Q: A phenylalanine on a loop of the target, a bacterial BrnT family toxin, meets a helix of a 68-residue minibinder.

The target is: MLDFEWDEQKAAANLAKHGVSFAAASAVFLDPFAVDIEDRSMDYGEIRRRIIGLASGLFLTVAYTERGDAIRLISARRSTRTERQAYETANR

The starting binder is: QFPYKPTFAPLHREFKLERLREELARHGFDPDIVEILAGLPDEELIEVIRELYRVFRALDAEEARRRQ

Backbone model:
């Protein structure tokens, strides 16, 4: 079972900005067809990752990292068209 | 970040393998197949998981049709 963690103030800001709760977004990890990649766009002092998947019928893109024994959620939003196309292409 | 090459984080990889073991058993397959699959590179494992879940979906859909 995956354990999730997050900063509650960042989760509230994410919900206000994107309309996506972190609790709901964590369900993308249950999508066996999700596209999950390492994000090397910046050196954050830790490896950041991005997962594109379905949660409750919505395509979400979730930024996260692994911290100890937990998945730390950083941001969550609706996937862009390009991200949805990447998901569809990966799954034929 | 375009185009993407799918991989796993270590905790996520282990979680996917645990779920696959459960799904194999639920559908009457040998769950110990996961021990062999755990040795695959991420790219290959991702593809095998996708194919197996397509099989699971087809079996579930067939069972649902038989109930109608």
């Amino acid at each position: 079972m995956l354990d999730f963690e997050w900063d509650e103030q960042k989760a509230a800001a994410n919900l206000a900005k994107h309309g996506v709760s972190f609790a709901a977004a964590s369900a993308v990890f249950l999508d066996p067809f999700a596209v999950d990649i390492e994000d090397r766009s910046m050196d954050y002092g830790e490896i950041r990752r991005r997962i594109i998947g379905l949660a409750s019928g919505l395509f979400l893109t979730v930024a996260y990292t692994e911290r100890g024994d937990a998945i730390r959620l950083i941001s969550a939003r609706r996937s862009t068209r390009t991200e949805r196309q990447a998901y569809e292409t990966a799954n034929r | 970040q375009f185009p993407y090459k799918p991989t796993f984080a270590p905790l996520h990889r282990e979680f996917k393998l645990e779920r696959l073991r459960e799904e194999l058993a639920r559908h009457g397959f040998d769950p110990d197949i996961v021990e062999i699959l755990a040795g695959l590179p991420d790219e290959e494992l991702i593809e095998v998981i996708r194919e197996l879940y397509r099989v699971f979906r087809a079996l579930d859909a067939e069972e649902a049709r038989r109930r109608q």

How do they fit together?

A: All structures and outcomes here are computed predictions, untested by experiment. That phenylalanine, target Phe33, lies against Arg50, Tyr53, Arg54 and Arg57 of the binder's third helix. The binder's opening loop runs alongside target Asp36, and its first helix covers target Leu2, Phe29 and Leu30.

Q: What does Tyr4Trp/Ala9Asn/Arg54Asn do to the binder?

A: Computed binding goes down. Originally, loop residue Tyr4 rests on target Ile37 and Ala86, Ala9 on target Arg49 and Glu66, and Arg54 hydrogen-bonds to the target's Asn91 backbone. The variant has no reliable placement, and no single mutation can be blamed.

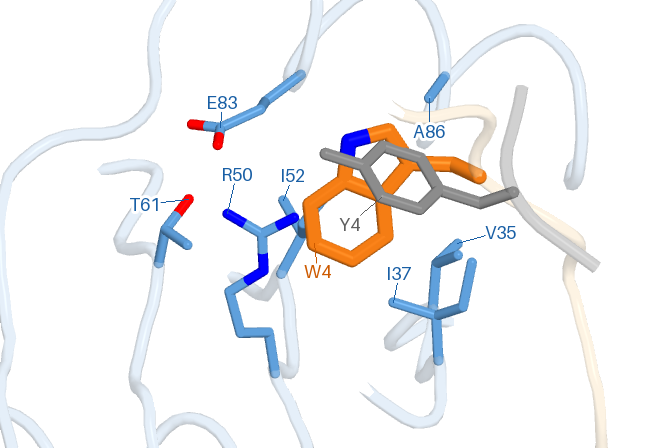
Tyr4Trp near target Ile37 and Ala86, with the old side chain gray, the new one orange and target residues blue. These views use one predicted model apiece and draw its polar contacts as dashes; the text goes by what most predictions agree on, which may be fewer bonds.

Q: And Phe2Tyr/Ala9Val/Glu51Trp?

A: It ranks lower than the start. Loop residue Phe2 only grazes target Thr82, and third-helix Glu51 has no lasting contact. A branched valine might crowd Ala9's spot, but the new arrangement is too uncertain to tell.

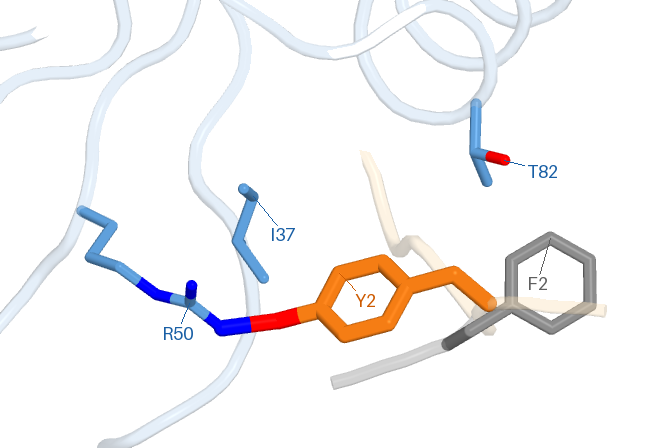
Phe2Tyr beside target Ile37 and Thr82.

Q: What about Phe15Leu alone?

A: Predicted binding is reduced. Phe15, in the first helix, lies across target Met1, Leu2 and Leu30, whereas the leucine variant finds no dependable position. This hydrophobic patch probably needs the ring's broader surface.

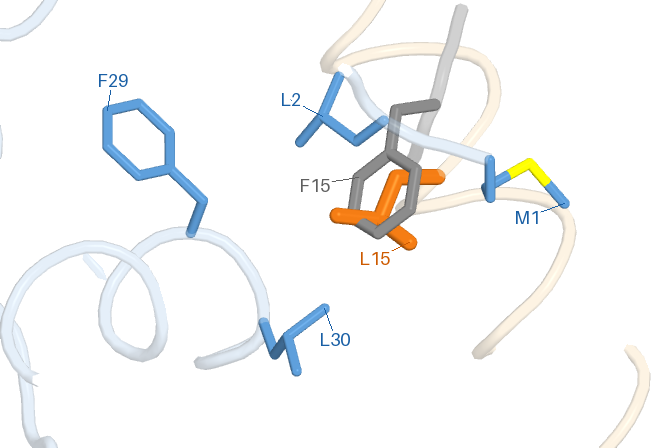
Phe15Leu with target Met1, Leu2, Phe29 and Leu30.

Q: How does Phe8Tyr/Ala9Ser/Ala58Arg fare?

A: Computed binding goes up sharply, making this the incumbent, the design that mutations now build on. Ser9 keeps alanine's contacts and adds hydrogen bonds to target Tyr64 and Glu66. Tyr8 merely brushes target Asp36 and Arg49, and position 58 makes no steady contact either way. Elsewhere, binder Pro6, Leu11 and Phe15 gain contact with target Val35, Ile71 and Phe29 respectively, while binder His12 loses a backbone hydrogen bond to target Glu66. Serine's small hydroxyl among polar neighbours is the likeliest cause, though the trial doesn't isolate it.

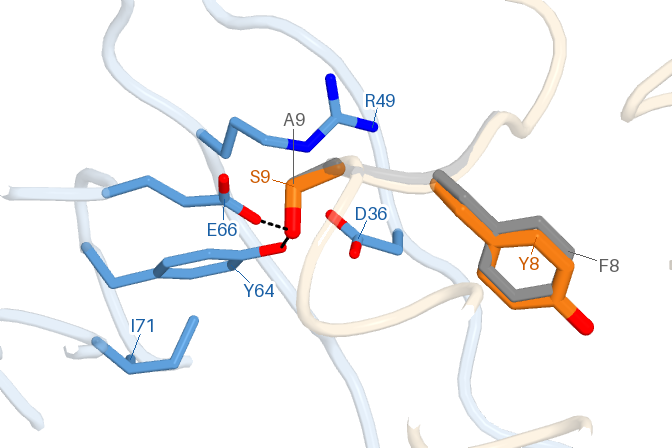
Ala9Ser and Phe8Tyr with target Asp36, Arg49, Tyr64 and Glu66.

Q: What happens with Lys5Glu?

A: It ranks far lower than the incumbent. Either side chain at this loop position only skims target Ile37, so the contacts don't explain the drop.

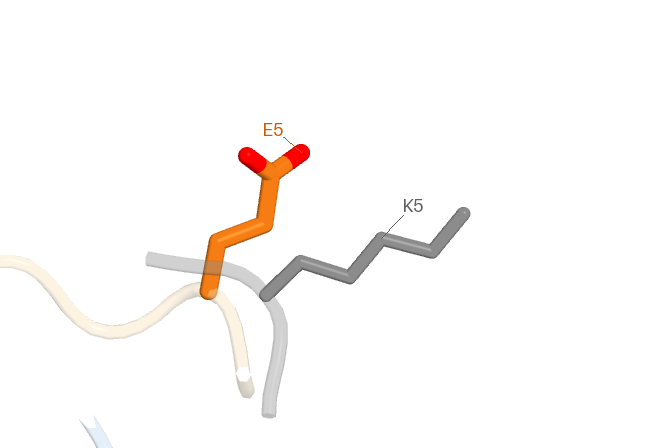
Lys5Glu, with no target residue near enough to draw.

Q: And Phe15Leu/Glu18Asp/Ile49Ala?

A: Predicted binding is greatly reduced, with no trustworthy fit to the target. In the incumbent, first-helix Glu18 has no stable partner and third-helix Ile49 hardly reaches target Pro32. Removing Phe15's ring from the hydrophobic patch likely contributes, since that hurts on its own.

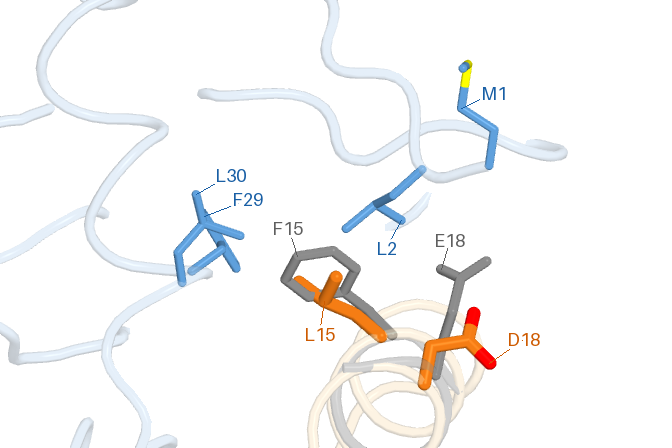
Phe15Leu and Glu18Asp with target Met1, Leu2, Phe29 and Leu30.

Q: What does the charge reversal Arg54Glu do?

A: Predicted binding is essentially unchanged, and the incumbent stays. Arg54 leans on target Phe33 and bonds to the target's Asn91 backbone, while glutamate keeps only a faint touch on the ring. Those arginine contacts appear dispensable.

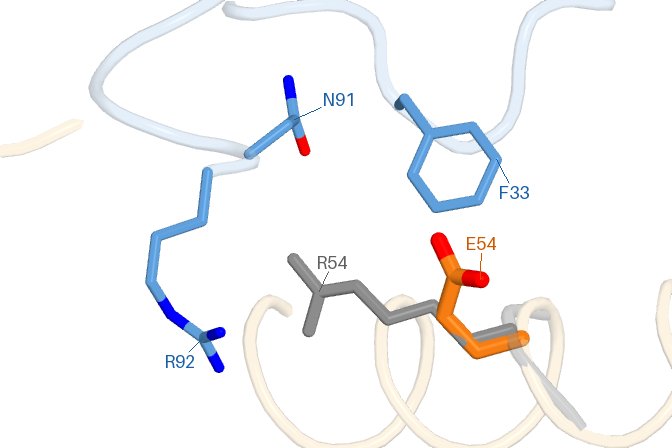
Arg54Glu beside target Phe33, Asn91 and Arg92.

Q: And next door, Tyr53Arg?

A: Computed binding goes down steeply. Tyr53 sits against target Pro32 and Phe33, and with arginine the binder cannot be placed with confidence. A flat aromatic face plausibly suits those rings better than a flexible, charged chain.

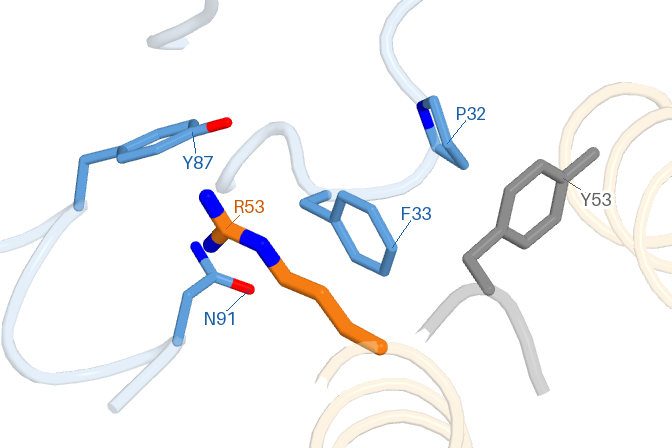
Tyr53Arg with target Pro32 and Phe33.

Q: How about Pro6Lys?

A: That ranks much lower. Loop residue Pro6 nestles against target Val35, whereas lysine only grazes target Val35, Asp36 and Ala90. New contacts from binder Phe2 to target Glu83 and binder Arg54 to target Arg92 don't compensate. Proline may both supply packing and stiffen the loop.

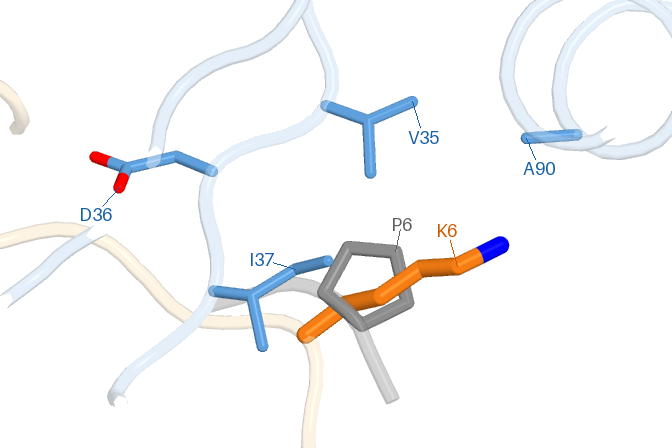
Pro6Lys near target Val35, Asp36 and Ala90.

Q: What comes of Tyr8Phe/Ser9Ala/Lys16Asn?

A: Predicted binding is strongly reduced, and the binder shifts. Position 9 gives up its hydrogen bonds to target Tyr64 and Glu66 and pairs with the target's Ala34 backbone, while Phe8 moves onto target Val35 and Asn91. In the first helix, Lys16's bond to the target's Phe29 backbone disappears, with asparagine just brushing target Leu30 and Pro32. Binder Thr7 and Leu11 also lose their bonds to target Arg49 and Glu66. This fits Ser9 anchoring the loop, but the other mutations may share the blame.

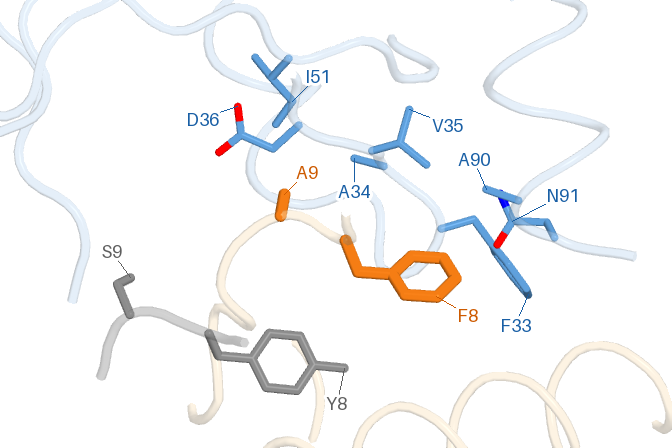
Ser9Ala and Tyr8Phe near target Ala34, Val35, Ile51 and Asn91, with the old binder laid onto the new pose.

Q: And Tyr4Arg/Tyr8Arg/Arg19His?

A: This trial ranks far lower and yields no convincing complex. Beforehand, Tyr4 rests on target Ile37, Tyr8 is peripheral, and first-helix Arg19 scarcely meets target Leu30. Arginine may be a poor partner for that isoleucine, though the effects can't be separated.

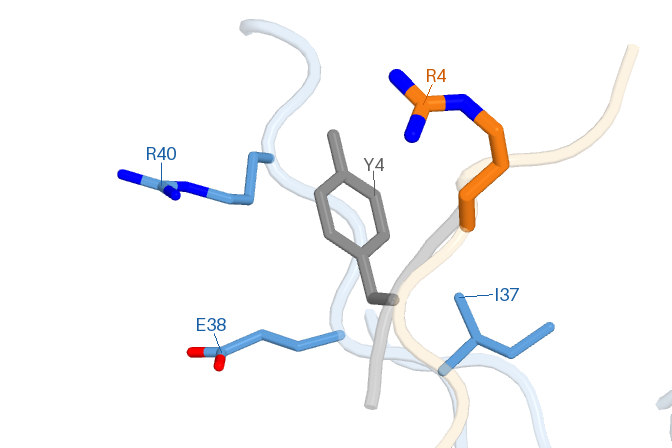
Tyr4Arg with target Ile37, Glu38 and Arg40.

Q: What does Leu11Phe give?

A: Computed binding goes down a long way. Leu11, in the first helix, fits among target Glu66, Asp69, Ala70 and Ile71, its backbone bonding to that glutamate. With phenylalanine no clear binding mode emerges, suggesting the niche is too tight for a rigid ring.

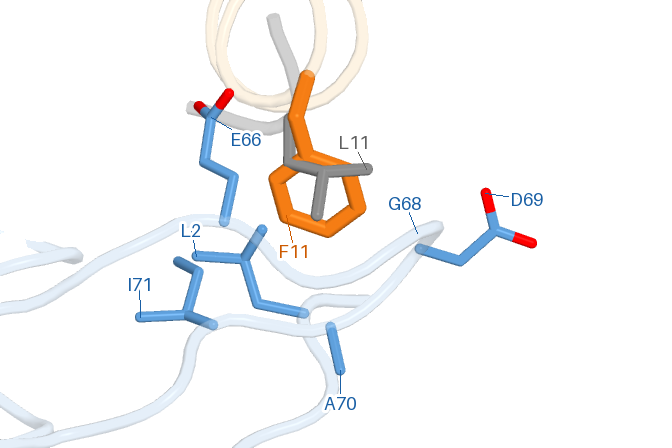
Leu11Phe among target Glu66, Asp69, Ala70 and Ile71.

Q: And Pro6Tyr/Ser9Tyr/Leu11Asn?

A: It ranks far lower, its position unresolved. The incumbent has proline on target Val35, serine bonded to target Tyr64 and Glu66, and leucine against target Ile71. Extra bulk in the loop or polarity in place of leucine could each be responsible.

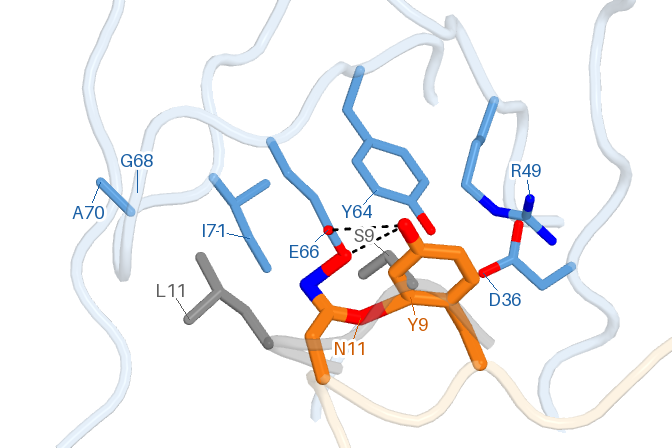
Ser9Tyr and Leu11Asn with target Arg49, Tyr64, Glu66 and Ile71.

Q: What about Arg50Ile/Arg54Tyr/Arg57Glu?

A: Predicted binding is heavily reduced, and the new contacts are uncertain. These arginines flank target Phe33, and Arg50 also hydrogen-bonds to target Ala90 and Asn91. Since position 54 tolerates glutamate, losing Arg50 or Arg57 seems the likelier cause, although the added tyrosine could also interfere.

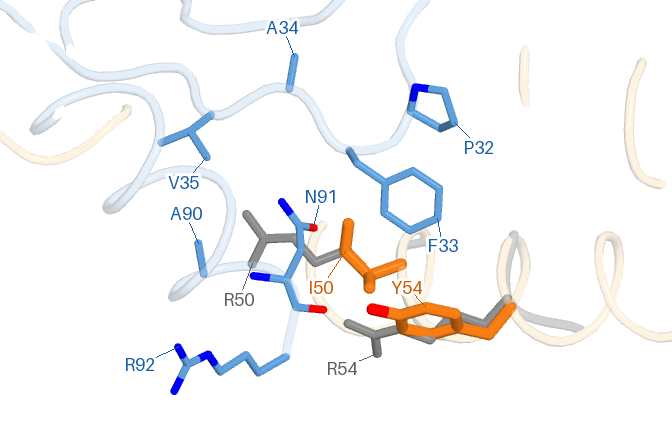
Arg50Ile and Arg54Tyr near target Phe33, Ala90 and Asn91, with the variant laid onto the earlier design's pose.

Q: What happens with Lys5Ser/Pro6Asp/Leu11Phe?

A: Computed binding goes down sharply, with no reliable placement. In the incumbent, Lys5 only skims target Ile37, but Pro6 rests on target Val35 and Leu11 fills its niche by target Ile71. Leu11Phe is damaging enough alone that it could account for the result.

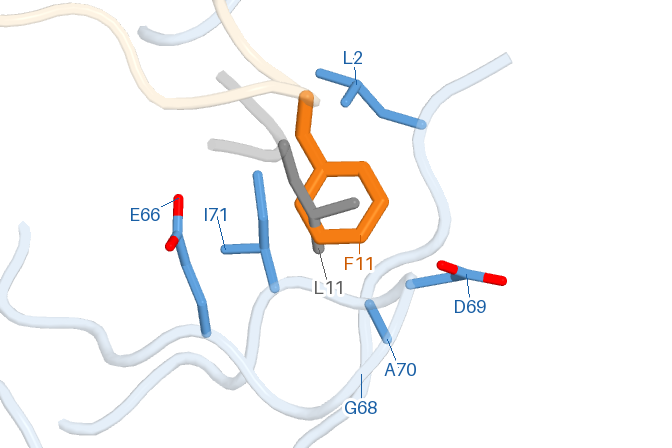
Leu11Phe beside target Leu2, Glu66, Ala70 and Ile71.

Q: How does Lys16Gln do?

A: Predicted binding is improved, and this becomes the incumbent. Glutamine keeps lysine's hydrogen bond to the target's Phe29 backbone. Binder Arg19 now lies against target Leu30 and bonds to its backbone, and binder Arg54 bonds to the target's Arg92 backbone, though binder Phe15 no longer rests on target Phe29. Perhaps a neutral donor lets the nearby Arg19 settle by removing a like charge.

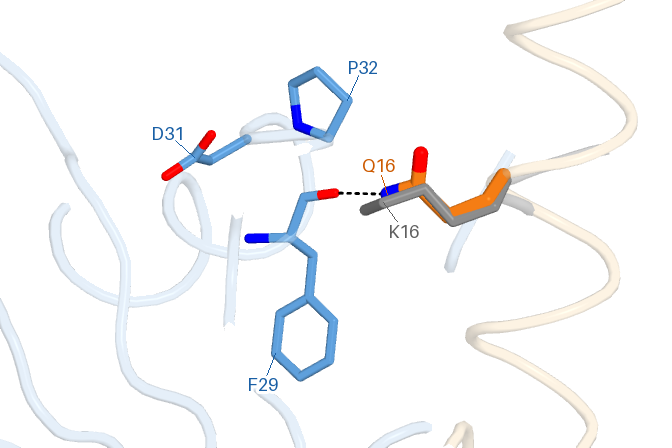
Lys16Gln with target Phe29, Asp31 and Pro32.

Q: And Arg50Met?

A: It ranks far lower than the new incumbent. Methionine still touches target Phe33 but loses arginine's packing and hydrogen bonds with target Ala90 and Asn91, and binder Arg54 lets go of target Arg92. Arginine's polar tip appears to matter here.

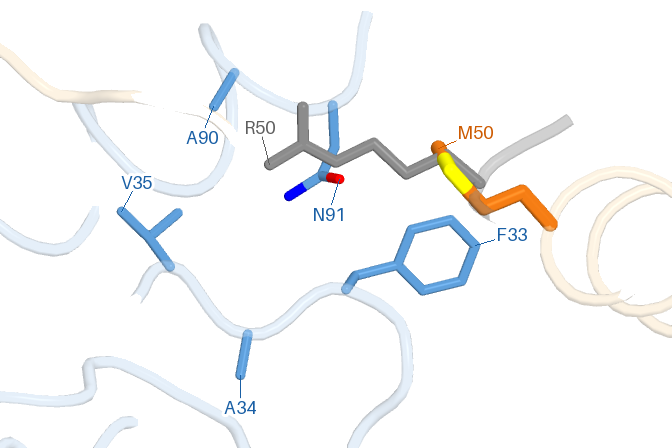
Arg50Met with target Phe33, Ala90 and Asn91.

Q: Which design is best overall?

A: The one carrying Phe8Tyr/Ala9Ser/Lys16Gln/Ala58Arg, which ranks far higher than the start and has a confidently predicted interface.

Its sequence is: QFPYKPTYSPLHREFQLERLREELARHGFDPDIVEILAGLPDEELIEVIRELYRVFRRLDAEEARRRQ

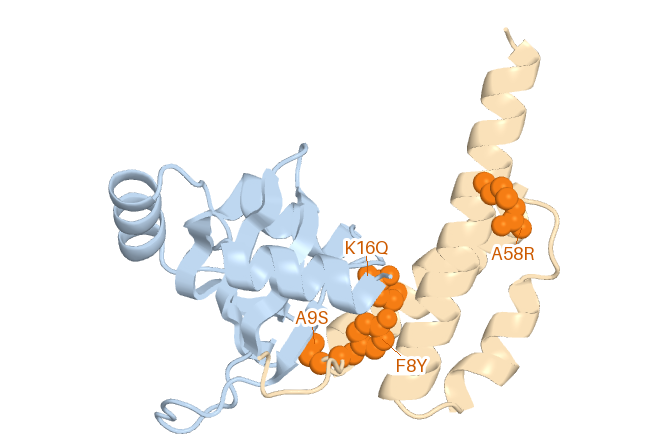
The final complex, with the target pale blue, the binder pale orange and side chains that differ from the start as orange spheres.

Q: What does this target want from a binder?

A: In the binder's loop, the predictions favor Pro6 against target Val35 and, probably, a small hydroxyl at position 9 for target Tyr64 and Glu66. Binder Thr7 and His12 bond to target Asp36, though neither is varied. In the first helix, the predictions favor leucine at 11, phenylalanine at 15 and glutamine at 16. Around target Phe33, they favor an aromatic at binder position 53 and a hydrogen-bonding arginine at 50, while 54 is more forgiving. They disfavor glutamate at 5, lysine at 6, a ring at 11, a smaller hydrophobe at 15, a nonpolar residue at 50 and arginine at 53.